# Designing a minibinder against a DUF1579 domain-containing protein

The target was a DUF1579 domain-containing protein from Gammaproteobacteria.

Target sequence: MKAFLVLIVLAFSVHAEKSYQISANAPEQTKHYAPLLGEWTITDSSLDKEGNWQQGRGADWNWYTILDGHAIQDDWISPSLSVEVEEGKRGFGTNIRIYNPTDKRWNQIWVSSNSRKFDNFTATFIDGKIVMRGFYVGNETRVTFYDMKENTFDWKMEFQDKDNPEVWKEVYRIHGDRKK

Starting binder: SREDALKKLRYMMQWFAIRNGDMDDEDERDFRELAAEAGLTDDEIEAVVAYLKAGLSDPDALEDLLADARRR

This is the structural model for those sequences.
Amino acid sequence: MKAFLVLIVLAFSVHAEKSYQISANAPEQTKHYAPLLGEWTITDSSLDKEGNWQQGRGADWNWYTILDGHAIQDDWISPSLSVEVEEGKRGFGTNIRIYNPTDKRWNQIWVSSNSRKFDNFTATFIDGKIVMRGFYVGNETRVTFYDMKENTFDWKMEFQDKDNPEVWKEVYRIHGDRKK
Amino acid sequence: SREDALKKLRYMMQWFAIRNGDMDDEDERDFRELAAEAGLTDDEIEAVVAYLKAGLSDPDALEDLLADARRR
Repeated sequence: MKAFLVLIVLAFSVHAEKSYQISANAPEQTKHYAPLLGEWTITDSSLDKEGNWQQGRGADWNWYTILDGHAIQDDWISPSLSVEVEEGKRGFGTNIRIYNPTDKRWNQIWVSSNSRKFDNFTATFIDGKIVMRGFYVGNETRVTFYDMKENTFDWKMEFQDKDNPEVWKEVYRIHGDRKK
Repeated sequence: SREDALKKLRYMMQWFAIRNGDMDDEDERDFRELAAEAGLTDDEIEAVVAYLKAGLSDPDALEDLLADARRR
């Protein structure tokens, strides 16, 4: 019995953990996402078809490094694994993000179990904010990470109006609280 | 109107995608009502609702169905 318990503990101890180290050989701009590295509890809300903000189910959002510290990946699980849901009713997604110093911007894909597609974005770092652009769910889309602090951040998604390109409408909001 | 219903259905498809496939009973009732108003047949409505209930929310797949309905 004691040998069996030791093997179980050792098996858990051998499981690979996520990396949080940015490579010294990566572009310095890879550090734009450094404040987000780690595990987060998400609260969210979305604008419904009647113009009312509806609270979402929240999420776990976990950010780490990949490709030997040259890229950033994040995993999204909605609702959080701590919330019990009916089988098949949980959403999963991931982003892979890498800085290209030739183009002076981030390249990114979003992959979701719900849409089963690759959605492309680019991003830049401006005035302490990360600003993403892409074409998402039929809309020219702008996403902003802002007020990034050690233990909190805010995030919004906006769709460009199809008739008035200078008009952007906020459709989705995220607030992150770092897990302890 | 049919056009207004199609606009709201398109928005709901985007909204389900943003919310990771979250659709409750009220969302389903709203979707069914708008789909009928937009001119989807009963068979089309049942097919797309089954798709959404399976937790899938690919807006391009639903857009093709809505585009076909618009042409009728």

All structures and binding effects here are computed estimates, and none has been tested experimentally.

## The middle of helix 1

The first variant made the edit W15L in the binder's helix 1, where the tryptophan had hydrogen-bonded to target S46 and rested against D48 and Q54. Following W15L, the target was predicted to be bound better than by the starting design, and the variant became the current lead. Leucine only grazed the target, but binder K8 now reached target K49 and binder Y11 reached target V171. Removing the bulky ring may have let the helix settle more comfortably.

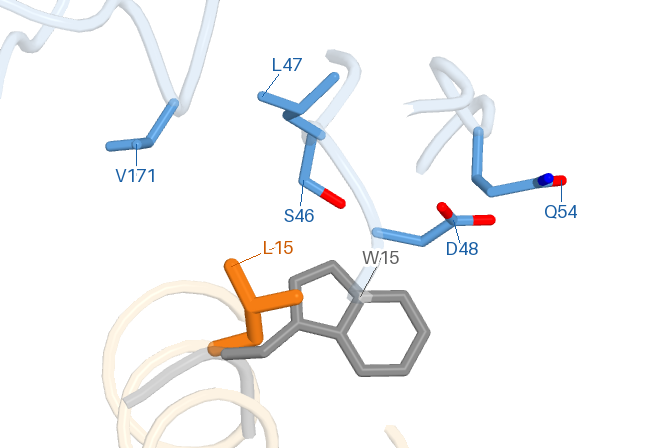
Binder edit W15L near target S46, L47, D48, Q54 and V171, with the old side chain gray, the new one orange and target residues blue. Here and below, any dashes link polar atoms that lie close in one sampled model; the text goes by what most predictions agree on, which may be fewer bonds.

Next door, Q14L replaced a glutamine that lay against target V137 and hydrogen-bonded to N139. The predicted verdict on binding: much worse. Leucine kept the V137 contact but had no polar group to offer N139. Losing that bond probably cost more than small gains elsewhere could repay.

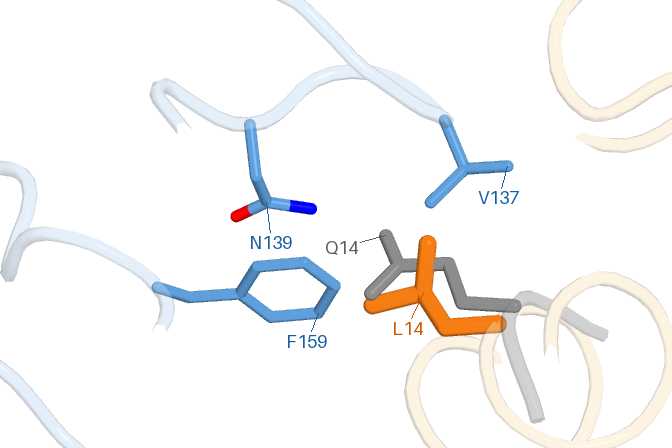
Binder edit Q14L with target V137, N139 and F159.

## Helix 3

A54S changed a binder alanine that had no consistent contact with the target. It was likely a wash, and the current lead stayed. Serine made no lasting contact either, so its hydroxyl apparently had nothing on the target to work with.

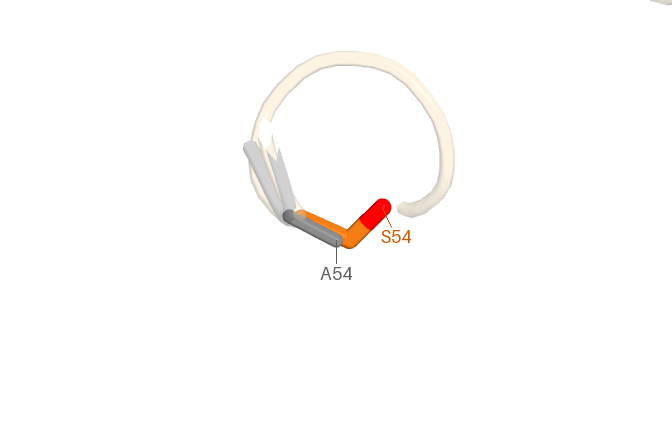
Binder edit A54S, with no target residue close enough to draw.

## Helix 1 and the loop after it

N20T altered a binder loop residue that hydrogen-bonded to target W76. With this edit, the target was expected to be bound about as well as by the current lead, so it was not kept. Threonine preserved the W76 bond, added a backbone hydrogen bond with target R57, and nestled against W76, G91 and W110. Binder D22 meanwhile gained a salt bridge to target K89 but lost its packing against R57. The changes may simply have offset each other.

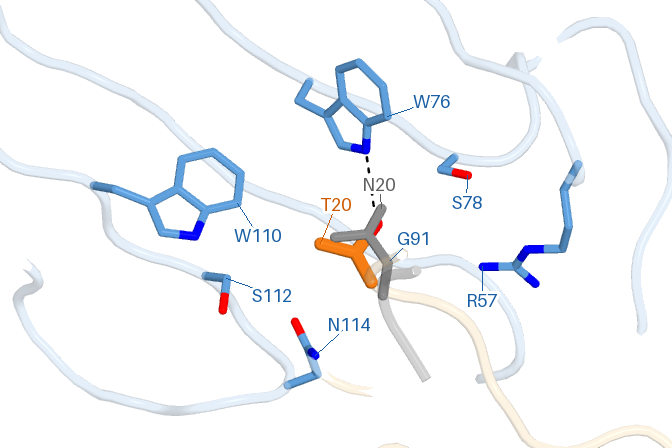
Binder edit N20T with target R57, W76, S78, G91, W110 and N114.

A17R put a long, charged side chain into helix 1, where alanine had just brushed target Y136 and V137. The modeled verdict: binding worsened. Arginine met target S115 and V137 and formed a salt bridge with D119, but binder P59 lost its hold on V137. The larger residue may have crowded that spot, and an exposed salt bridge often earns little because water solvates both charges well.

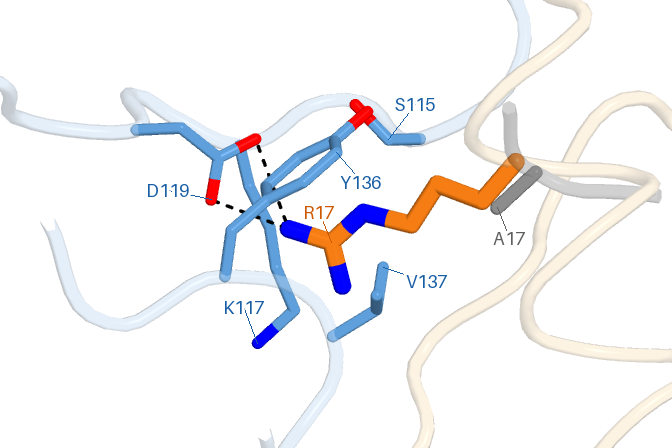
Binder edit A17R with target S115, K117, D119, Y136 and V137.

R19N shortened a helix 1 residue that hydrogen-bonded to target S46. This was likely a setback. Asparagine only skimmed target S46, R57 and Y172, and binder D58 lost its packing against target K117. Although asparagine can form hydrogen bonds, it was probably too short to make this one.

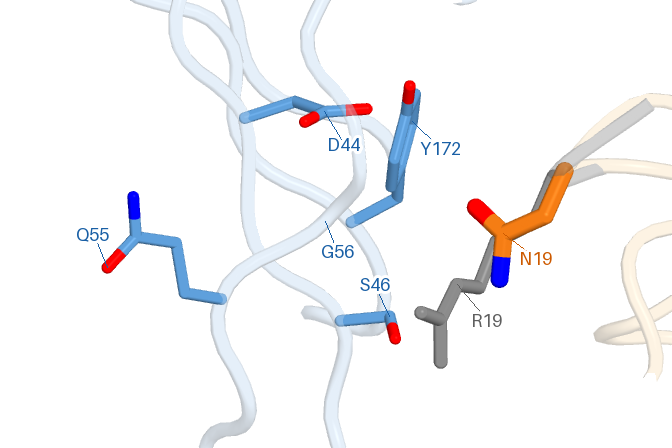
Binder edit R19N with target D44, S46, Q55, G56 and Y172.

Y11F removed the hydroxyl from a helix 1 tyrosine that hydrogen-bonded to the backbone of target L47 and lay against L47, D48, K49 and V171. Following this edit, the target was predicted to be bound far worse than by the current lead. Phenylalanine kept the ring contacts, but the hydrogen bond disappeared, as did binder K8's contact with target K49. So small a chemical change suggests that the hydroxyl was fixing the helix to the target's strand.

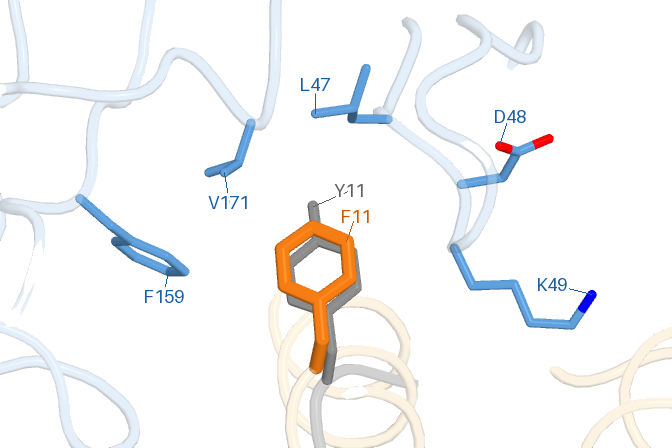
Binder edit Y11F with target L47, D48, K49, F159 and V171.

## The loop between helices 3 and 4

S57T added a methyl group to a binder serine whose backbone hydrogen-bonded to the backbone of target N114. The computed verdict: binding improved, and this variant, which also carried W15L, became the current lead. Threonine retained the backbone bond, fitted against N114 and gained a hydrogen bond to the backbone of target S115. Its branched side chain plausibly filled a little space while holding the hydroxyl in a useful orientation.

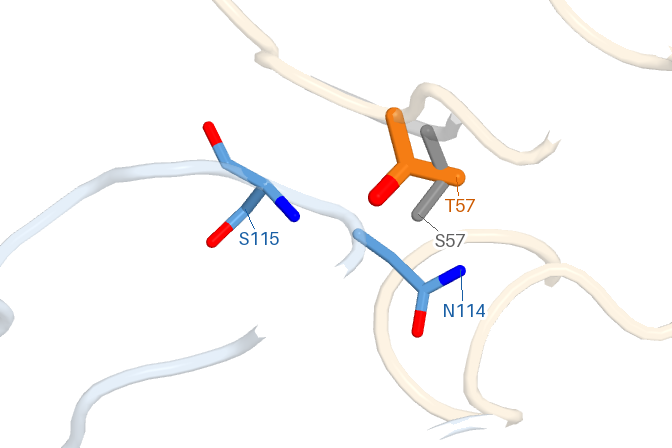
Binder edit S57T with target N114 and S115.

## Helix 1 against the target's strands

I18L swapped one isomer for another at a binder position that sat against target M157, F159 and Y172. It was likely a major setback. Leucine kept M157 and F159 but traded Y172 for V171, while binder Y11 lost target V171 and binder K8 lost target K49. Moving the branch point seems to have disturbed how the helix was seated.

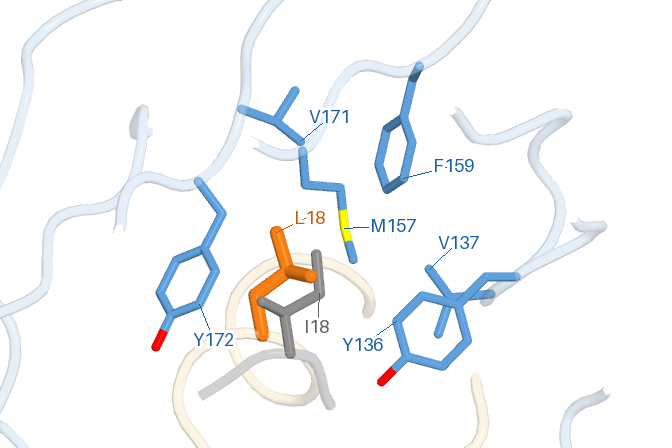
Binder edit I18L with target Y136, V137, M157, F159, V171 and Y172.

I18V trimmed a carbon from the same isoleucine, again over target M157, F159 and Y172. With valine there, the target was expected to be bound worse than by the current lead, though the drop was smaller than with leucine. Valine held M157 and Y172 but no longer reached F159. This hydrophobic patch appeared to need both isoleucine's branching near the backbone and its length.

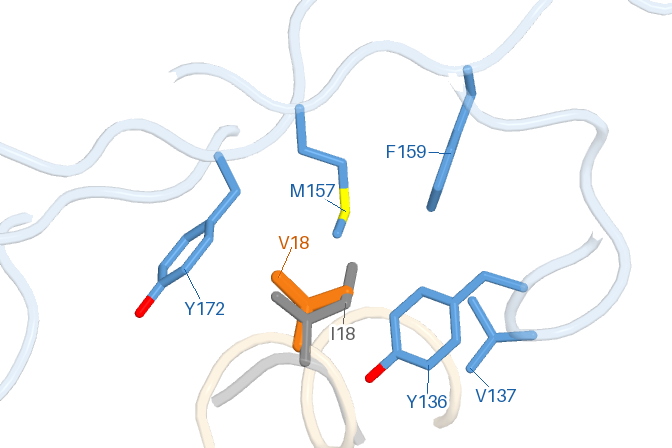
Binder edit I18V with target Y136, V137, M157, F159 and Y172.

Y11M put a flexible, nonpolar chain in place of the binder tyrosine that bonded to target L47 and touched D48, K49 and V171. The predicted verdict: binding worsened sharply. Methionine made no persistent target contact, and binder T57 lost its bond to target S115. Hydrophobicity alone apparently could not substitute for a rigid ring tipped with a hydroxyl.

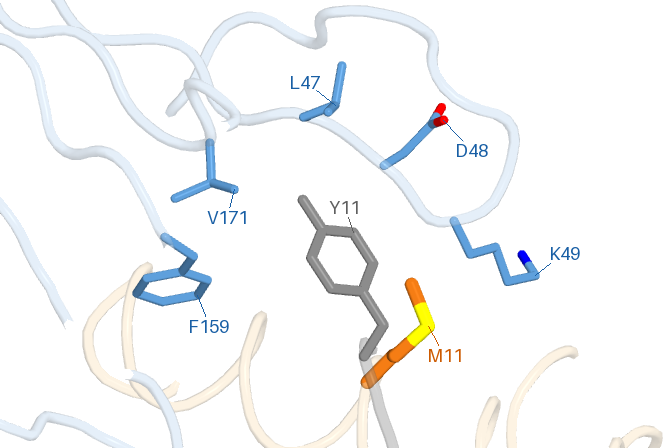
Binder edit Y11M with target L47, D48, K49, F159 and V171.

Y11A cut that tyrosine, with its hydrogen bond and ring contacts along target L47 to K49, down to a methyl group. This was likely a severe setback. The modeling could not place the binder reliably, so there were no new contacts to interpret, but the result fitted a role for tyrosine as an anchor.

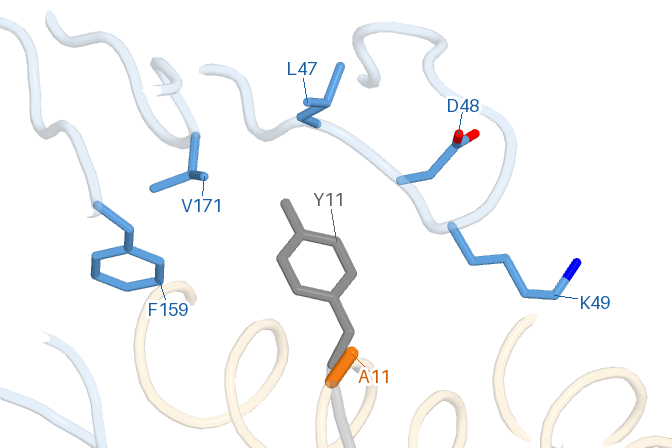
Binder edit Y11A with target L47, D48, K49, F159 and V171.

Y11D placed a short acid where the tyrosine had lain beside target L47, D48, K49 and V171. Following this edit, the target was predicted to be bound far worse than by the current lead. Again, no trustworthy binding arrangement emerged. Aspartate might seem a partner for K49, but it would also sit near D48, and it lacks tyrosine's ring and reach. The missing hydroxyl, common to every replacement tried, was probably part of the problem.

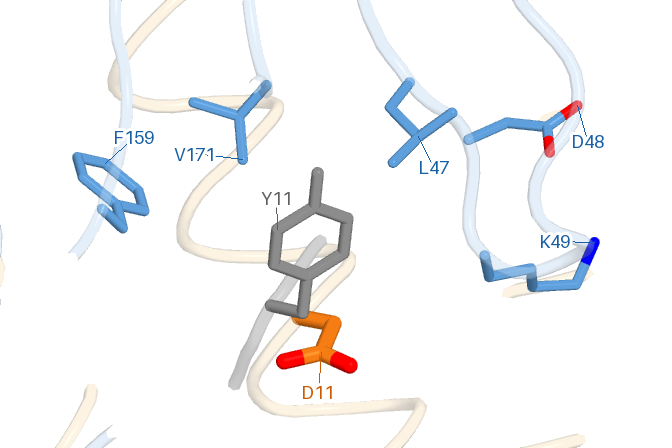
Binder edit Y11D with target L47, D48, K49, F159 and V171.

## Around target N114 and V137

L56E added a charge to the binder loop after helix 3, where leucine had made only glancing contact with target N114. The modeled verdict: binding held steady, and the current lead was unchanged. Glutamate formed a salt bridge with target R116, but binder R19 lost its bond to target S46 and binder K8 lost target K49. Those losses may have cancelled any benefit.

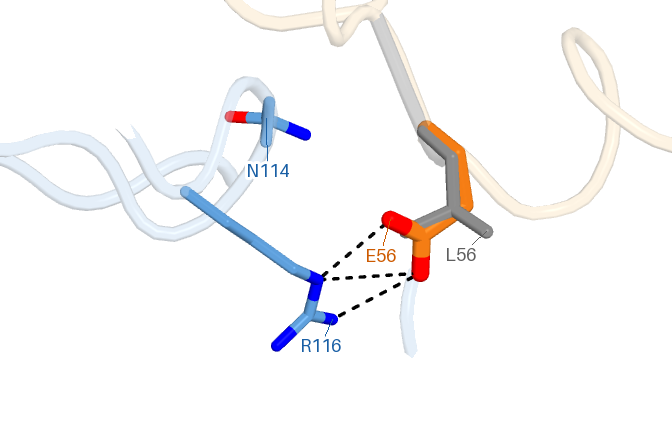
Binder edit L56E with target N114 and R116.

A17V modestly enlarged the helix 1 alanine that grazed target Y136 and V137. It was likely a wash and was not carried forward. Valine made firmer contact with V137, while binder N20 slipped away from target S78. Unlike arginine, it left binder P59 against V137, suggesting room for a small side chain but little reward for filling it.

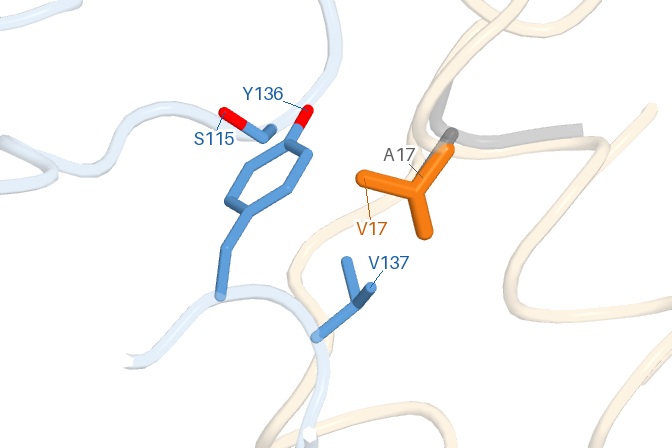
Binder edit A17V with target S115, Y136 and V137.

## The interface as a whole

The best design combined W15L and S57T. It was predicted to bind better than the starting design, with a confidently modeled interface.

Final binder: SREDALKKLRYMMQLFAIRNGDMDDEDERDFRELAAEAGLTDDEIEAVVAYLKAGLTDPDALEDLLADARRR

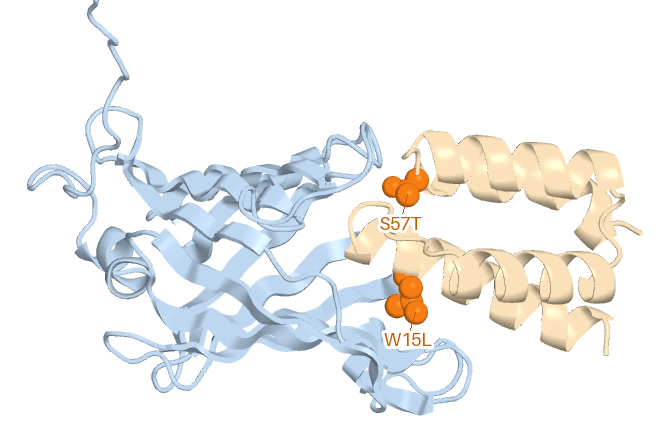
The final complex, with the target pale blue, the binder pale orange and the changed side chains as orange spheres.

The predictions favor a binder anchored by helix 1. That means tyrosine at 11 for the backbone of target L47, glutamine at 14 for target N139, and isoleucine at 18 for the patch formed by target M157, F159 and Y172. They also favor arginine at 19 to reach target S46, leucine over tryptophan at 15, and threonine over serine at 57, against target N114 and S115.

There is some latitude elsewhere in the binder: asparagine or threonine at 20, alanine or valine at 17, alanine or serine at 54, and leucine or glutamate at 56. Binder D22, D30, D58 and D60 formed modeled salt bridges with target R57, K49 and K117, but were never varied, so their contribution is unknown.

The predictions argue against removing the hydrogen-bonding groups at binder positions 11 and 14, shortening 19, reshaping 18 even conservatively, or placing a long, charged residue at 17. Neither edit that put a salt bridge at the edited position improved predicted binding, so a new charge pair is best weighed against the contacts it displaces.